Nanobody design against the ribosomal silencing factor RsfS

The target is RsfS from Pseudomonadota: MISEELVNIVVDALEDIKAYDIDVINVSKITSMFEYIVIASADSSRQTKSLANHVQEKVKAAGGKVYGMEGEQTGEWLLVDLGDVIVHIMLPVAREYYNLKALWSGQN

The starting nanobody, numbered sequentially along its chain: QGQLVESGGGLVQPGGSLRLSCADAGSISILTFFAWYRQAPGKERELVARIASASTIYYADFVKGRFTISRDNAKSTLYLQMNSLKPEDTAMYYCARFGINGGGAAEYWGQGTRVTVSA

Predicted complex (target, then binder):
């Protein structure tokens, strides 16, 4: 599965559970550790967990691999490691505080 | 800053083991990824393993369970335990840190440690 196909699966899965402010950032020119970062917002910790689980289910169903997930304890910021794609699902307050989009996209 | 120092390389027979270490005096941000890369003579540098936390680890397919990446945060040290070594594992091994700082996303590299696997 190419990384662009994986991104499309992730974005569709995020939209299914009504994530918003979905940003896709190509970081392949910055690092060789992975190719894309996907950042999305959700309004509750229950929703962030549901989104993370749905992303994993859709990726596995399409034949992709899930390497791990972090942040389940609080649900404020979940990270899903898909290998070439790293997914961040965040409550708005955490997203604003860390400002991941500006840090990744403004530095190329 | 950029104080990544690898050690633990050496000459080893096929089937042997080595433990590589990477000392990292830099500060840890919440978005720090650590990795081991390798570069054999005449080849492109390739990712061996990546760790974002103790639970989020990626290995290249050629590792096939032979290597283990880990990090001791108290000692600020990244490790690569290499078991069942093969001649094709002969390469310069590099530690890398990818993280976000005041200037944005940046990747830092060590000088490398040499691993030679020969009969």
């Amino acid at each position: 599965m190419i990384s662009e196909e994986l991104v499309n699966i992730v974005v569709d899965a995020l939209e299914d559970i009504k994530a918003y402010d979905i940003d896709v950032i190509n970081v392949s020119k910055i690092t060789s550790m992975f190719e894309y970062i996907v950042i999305a917002s959700a309004d509750s910790s229950r929703q962030t967990k549901s989104l993370a689980n749905h992303v994993q289910e859709k990726v596995k169903a399409a034949g992709g691999k899930v390497y791990g997930m972090e942040g389940e304890q609080t649900g404020e910021w979940l990270l899903v490691d898909l290998g070439d794609v790293i997914v961040h699902i965040m409550l708005p307050v955490a997203r604003e505080y860390y400002n991941l989009k500006a840090l990744w996209s403004g530095q190329n | 800053q950029g104080q990544l120092v690898e050690s633990g390389g050496g000459l080893v027979q096929p089937g042997g083991s080595l433990r590589l270490s990477c000392a990292d005096a830099g500060s840890i941000s919440i978005l720090t990824f650590f990795a081991w890369y390798r570069q054999a003579p005449g080849k492109e540098r390739e990712l061996v393993a990546r760790i974002a936390s103790a639970s989020t680890i990626y290995y290249a397919d050629f590792v096939k369970g032979r290597f283990t990446i880990s990090r001791d945060n108290a000692k600020s040290t990244l490790y690569l335990q290499m078991n069942s070594l093969k001649p094709e594992d002969t390469a310069m091994y590099y530690c890398a840190r990818f993280g976000i700082n005041g200037g944005g996303a940046a990747e830092y590299w060590g000088q490398g440690t040499r691993v030679t696997v020969s009969a």

Every structure and outcome here is a computed prediction, not a measurement.

The first mutant carries Asn101→Asp in CDR3, and in silico its affinity improves over the starting design. Asn101 only grazes target Leu103 and Asp101 has no lasting partner, so the contacts do not explain the gain. This mutant becomes the incumbent, the best design so far and the base for further edits.

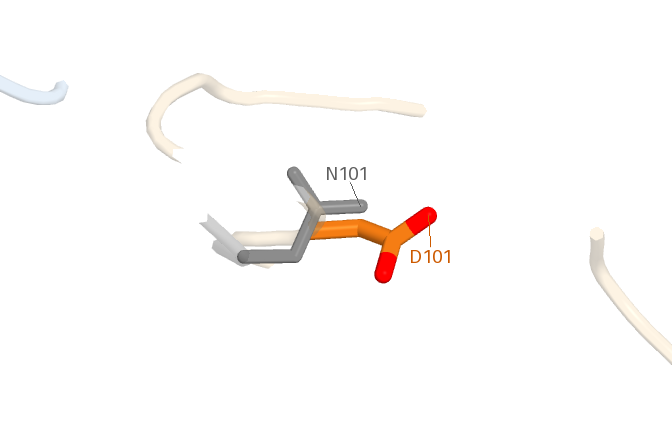
Asn101→Asp, old side chain gray and new orange, with no target residue (otherwise blue) close enough to draw. Here and below, any dashes link polar atoms that lie close in one sampled model; the text follows the consensus of the predictions, so the two can differ.

Predicted binding by the mutant with Tyr58→Lys in CDR2 and Gly103→Glu in CDR3 surpasses the incumbent's. Lys58 keeps the tyrosine's contacts with target Tyr67 and Gly83 and adds a salt bridge to target Asp84, while position 103 merely brushes target Asn108 either way. The charge pair is a plausible cause, though neither edit is isolated. Both carry forward.

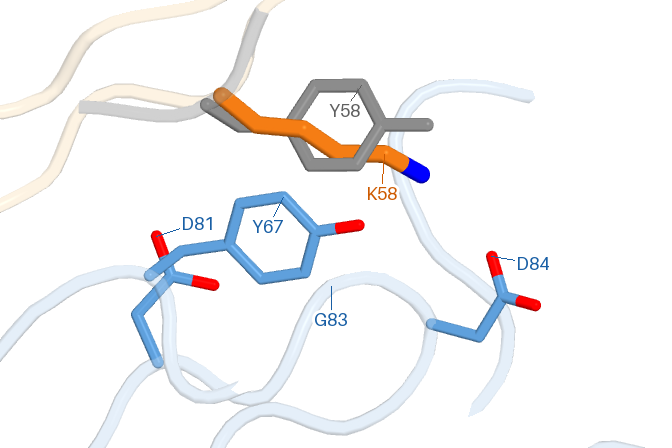
Tyr58→Lys with target Tyr67, Asp81, Gly83 and Asp84.

Phe33→His in CDR1 plus Glu107→Asp in CDR3 versus the incumbent: a large predicted advantage to the incumbent. Phe33 lies against target Phe34 and Ile86, and Glu107 hydrogen-bonds to target Thr31. The mutant cannot be placed reliably. A polar ring on a hydrophobic patch, a shorter acid's reduced reach, or both could be responsible.

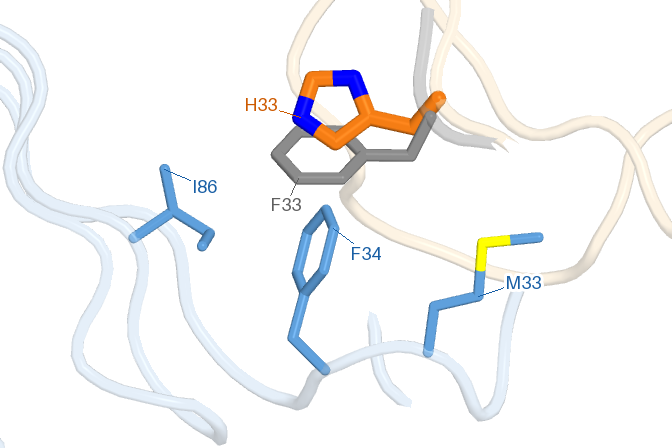
Phe33→His laid onto the earlier pose, with target Met33, Phe34 and Ile86.

With Leu31→Gly in CDR1, computed affinity declines relative to the incumbent. Leucine rests on target Trp77 and His88, whereas glycine only skims Leu79 and His88. The binder shifts, and its Arg50 loses a hydrogen bond to the target's Met33 backbone. A hydrophobic side chain here probably helps seat the loop.

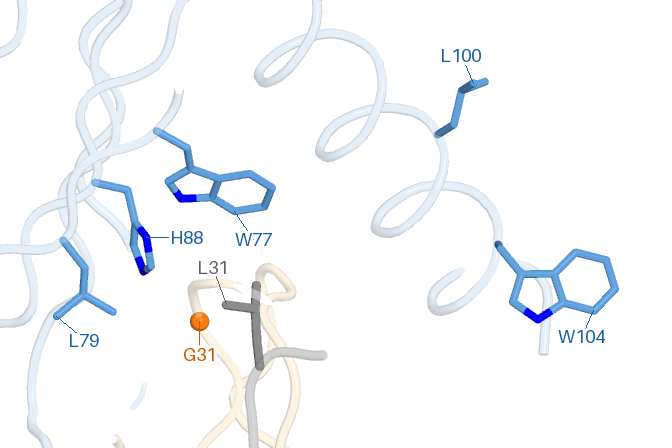
Leu31→Gly with target Trp77, Leu79, His88, Leu100 and Trp104.

Modelled binding by the CDR2 mutant Ser53→Thr trails the incumbent's. Serine hydrogen-bonds to target Glu70, but threonine finds no stable contact despite keeping a hydroxyl. Its extra methyl may hinder the orientation that bond needs.

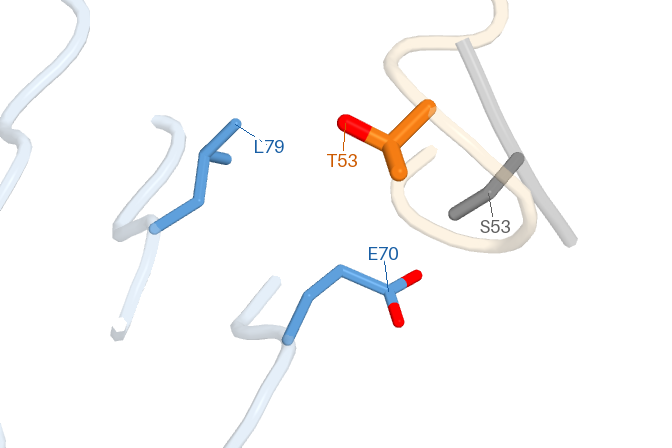
Ser53→Thr with target Glu70 and Leu79.

Leu31→Val, Ala54→Tyr and Gly104→Phe, one in each CDR, versus the incumbent: a predicted tie. Val31 keeps target Trp77 but loses His88, Tyr54 gains contact with target Glu70, and Phe104 hardly reaches target Trp104. The pose shifts, and gains may offset losses. None of these edits is kept.

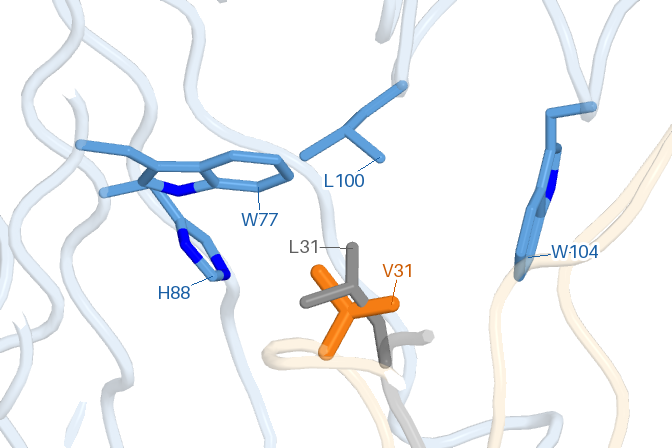
Leu31→Val with target Trp77, His88, Leu100 and Trp104.

In silico, Ser55→Gly in CDR2 sends affinity far below the incumbent's. Ser55 sits against target Glu70, and the mutant has no dependable binding geometry. Beyond removing that side chain, glycine may make the loop too flexible.

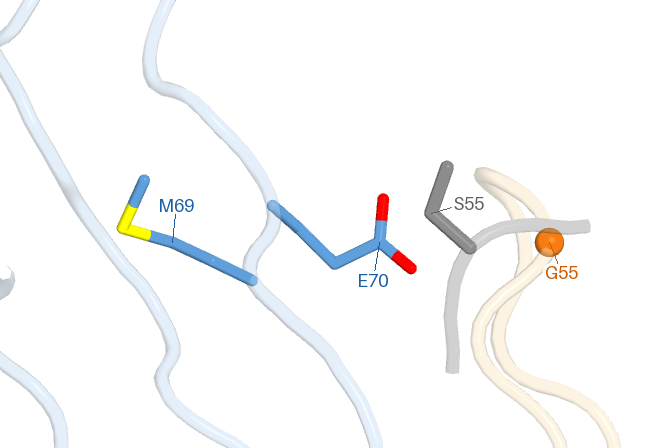
Ser55→Gly with target Met69 and Glu70.

Predicted binding by the CDR3 mutant Ala105→Tyr falls short of the incumbent's. Alanine touches target Trp104 and shares a backbone hydrogen bond with target Leu103. Tyrosine trades both for target Ile30, while binder Phe98 loses its contacts with Ile30 and Trp104. The larger ring seems to disturb neighboring packing.

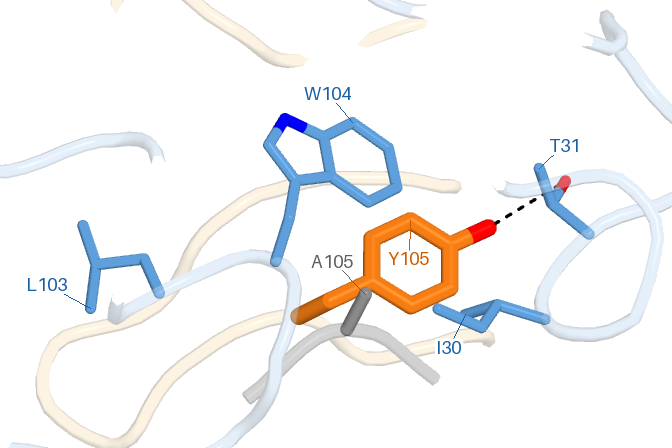
Ala105→Tyr with target Ile30, Thr31, Leu103 and Trp104.

Ala106→Tyr in CDR3 versus the incumbent: predicted advantage to the mutant, which takes over. Alanine has no steady partner and tyrosine only brushes target Ile30, so the benefit may be indirect. In the shifted pose, binder Ile30 and Phe33 reach target Leu79, framework Tyr37 moves a hydrogen bond from target Ser32 to Thr31, and binder Ser53 loses its bond to Glu70.

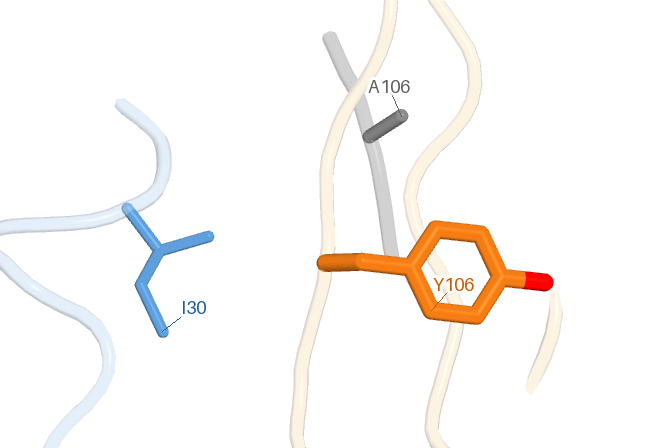
Ala106→Tyr with target Ile30.

With Arg50→Ser and Ser55→Tyr, both in CDR2, computed affinity drops far below the incumbent's, and no credible complex emerges. Arg50 forms a salt bridge with target Asp81, hydrogen-bonds to the target backbone at Met33 and Gly83, and lies along Met33 and Phe34. Serine could hardly span that network. However, Ser55's backbone bonds to target Glu70, so its replacement may share the blame.

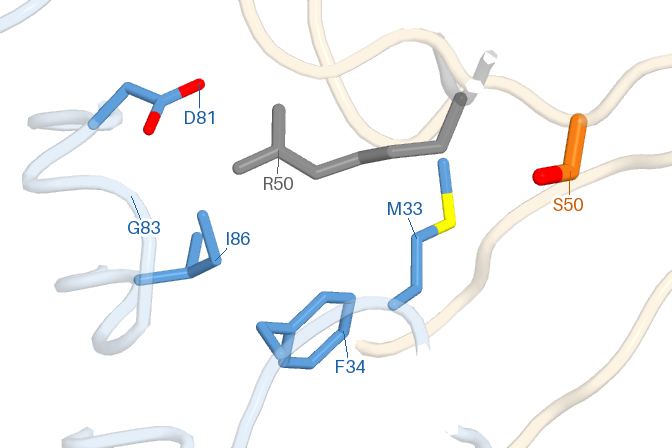
Arg50→Ser with target Met33, Phe34, Asp81, Gly83 and Ile86.

Modelled binding by the Lys58→His mutant lags far behind the incumbent's. Histidine still meets target Tyr67, but the salt bridge to target Asp84 disappears, as does binder Tyr37's bond to Thr31. A shorter, mostly neutral side chain probably suits this acidic neighborhood less well.

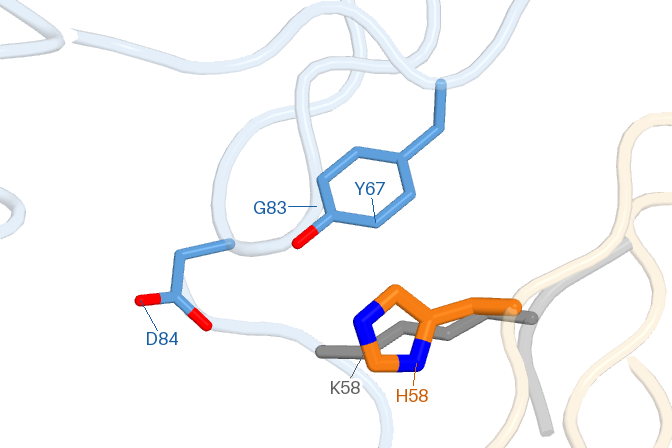
Lys58→His with target Tyr67, Gly83 and Asp84.

Ile30→Phe in CDR1, Thr56→Ile in CDR2 and Glu103→Asn in CDR3 versus the incumbent: predicted advantage to the mutant, and all three carry forward. Phe30 keeps target Trp77 and exchanges Leu79 for Glu70 and Gly71. Ile56 gives up threonine's hydrogen bonds to target Glu70 and Asp81 but still touches both, adding Gly68, Met69 and Leu79. Position 103 stays unengaged. Broader packing may explain the gain, though no single edit can be credited. Binder Ser53 regains its Glu70 bond, while Lys58 loses its salt bridge, so that bridge appears dispensable here.

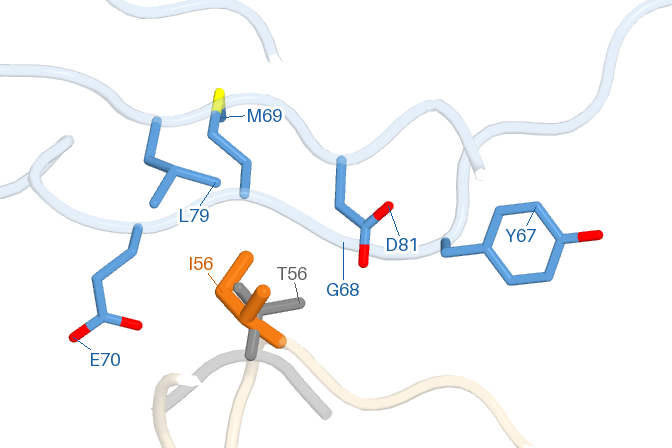
Thr56→Ile with target Tyr67, Gly68, Met69, Glu70, Leu79 and Asp81.

In silico, the mutant combining Ser53→Arg, Ile56→Val and Gly102→Leu has lower affinity than the incumbent. Val56 retains isoleucine's partners. Arg53 leans on target Trp77 instead of bonding to Glu70, and Leu102 in CDR3 replaces a backbone bond to target Ser105 with packing against target Ala102 and Leu103. Binder Phe30 also loses Glu70 and Gly71. These losses may outweigh the new contacts, but the edits cannot be separated.

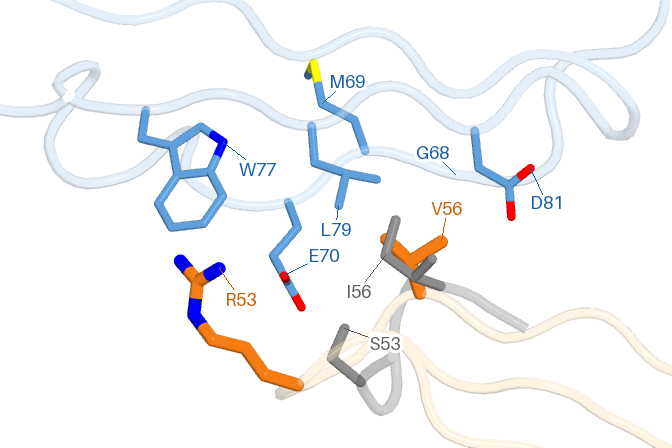
Ile56→Val and Ser53→Arg with target Gly68, Met69, Glu70, Trp77, Leu79 and Asp81.

Predicted binding by the Ile56→Asn mutant trails the incumbent's by a wide margin. Asparagine gains a hydrogen bond to target Glu70 but loses Gly68, Met69 and Leu79. Despite the nearby acids, this site apparently rewards nonpolar coverage more than an added polar bond.

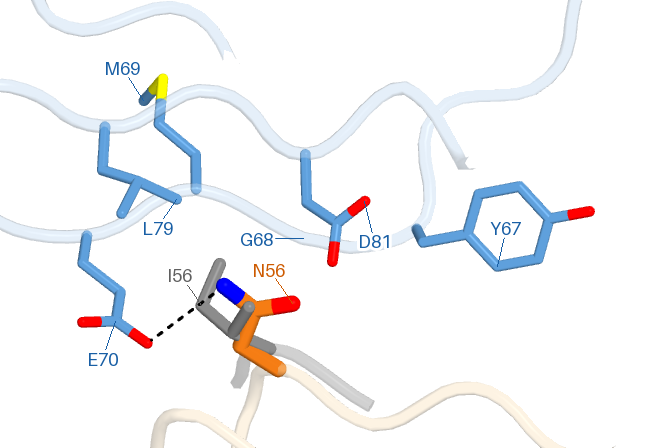
Ile56→Asn with target Tyr67, Gly68, Met69, Glu70, Leu79 and Asp81.

Ile100→Phe in CDR3 versus the incumbent: a tie in predicted binding. Isoleucine grazes target Ile25 and Ile37, whereas phenylalanine settles against both and Tyr98. Meanwhile binder Ser55 loses a hydrogen bond to target Glu70, perhaps cancelling the benefit. Ile100 stays.

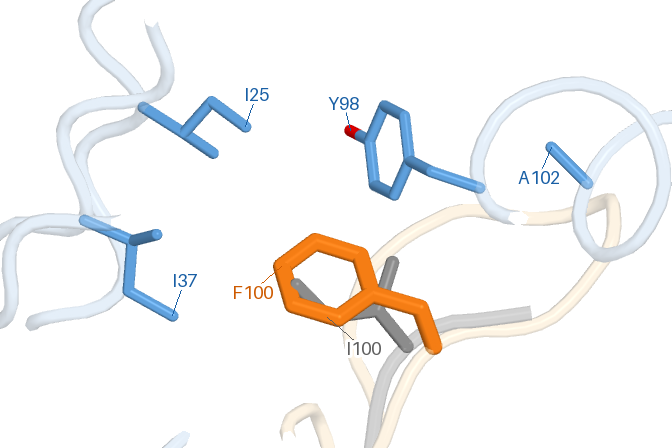
Ile100→Phe with target Ile25, Ile37, Tyr98 and Ala102.

With Ala35→Tyr in CDR1, computed affinity falls far below the incumbent's. Alanine fits against target Met33, and the mutant has no trustworthy docked arrangement. There is probably no room for a ring.

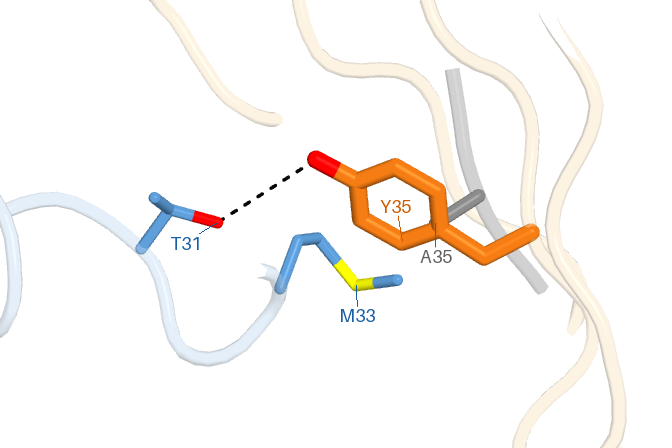
Ala35→Tyr with target Thr31 and Met33.

The best design overall carries Ile30→Phe, Thr56→Ile, Tyr58→Lys, Asn101→Asp, Gly103→Asn (by way of Glu) and Ala106→Tyr. Its interface is confidently modelled, and its predicted binding is far better than the starting design's.

Its sequence: QGQLVESGGGLVQPGGSLRLSCADAGSISFLTFFAWYRQAPGKERELVARIASASIIKYADFVKGRFTISRDNAKSTLYLQMNSLKPEDTAMYYCARFGIDGNGAYEYWGQGTRVTVSA

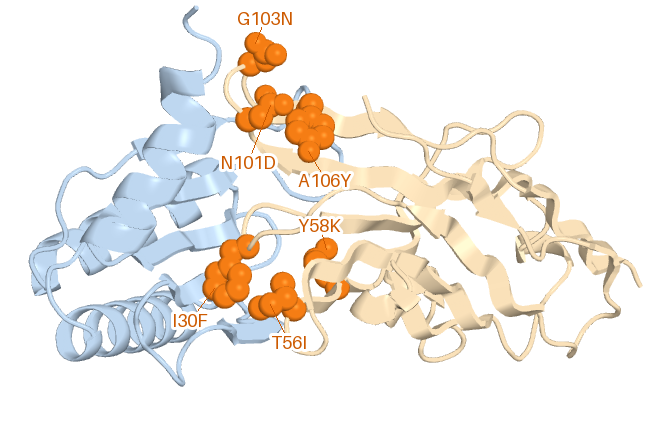
The final complex, target pale blue and binder pale orange, with side chains that differ from the start as orange spheres.

The predictions favor a binder that surrounds target Met33 and Phe34 with aromatic Phe33 and Phe98, a small Ala35, and a long, positive Arg50 that also reaches target Asp81. Binder Tyr37 and Glu107 add hydrogen bonds to target Thr31. Of these positions only 35 is edited alone, so the case for the others rests on contacts and combined edits.

They also favor hydrophobic side chains at binder positions 30 and 31 against target Trp77, a branched nonpolar residue at 56 reaching target Leu79, serines at 53 and 55 beside target Glu70, and lysine over histidine at 58. Binder Asp101 and Tyr106 help with little direct contact. The predictions discourage glycine at 31 or 55, bulky rings at 35 or 105, threonine at 53 and asparagine at 56, and extra packing at 100 brings no clear gain.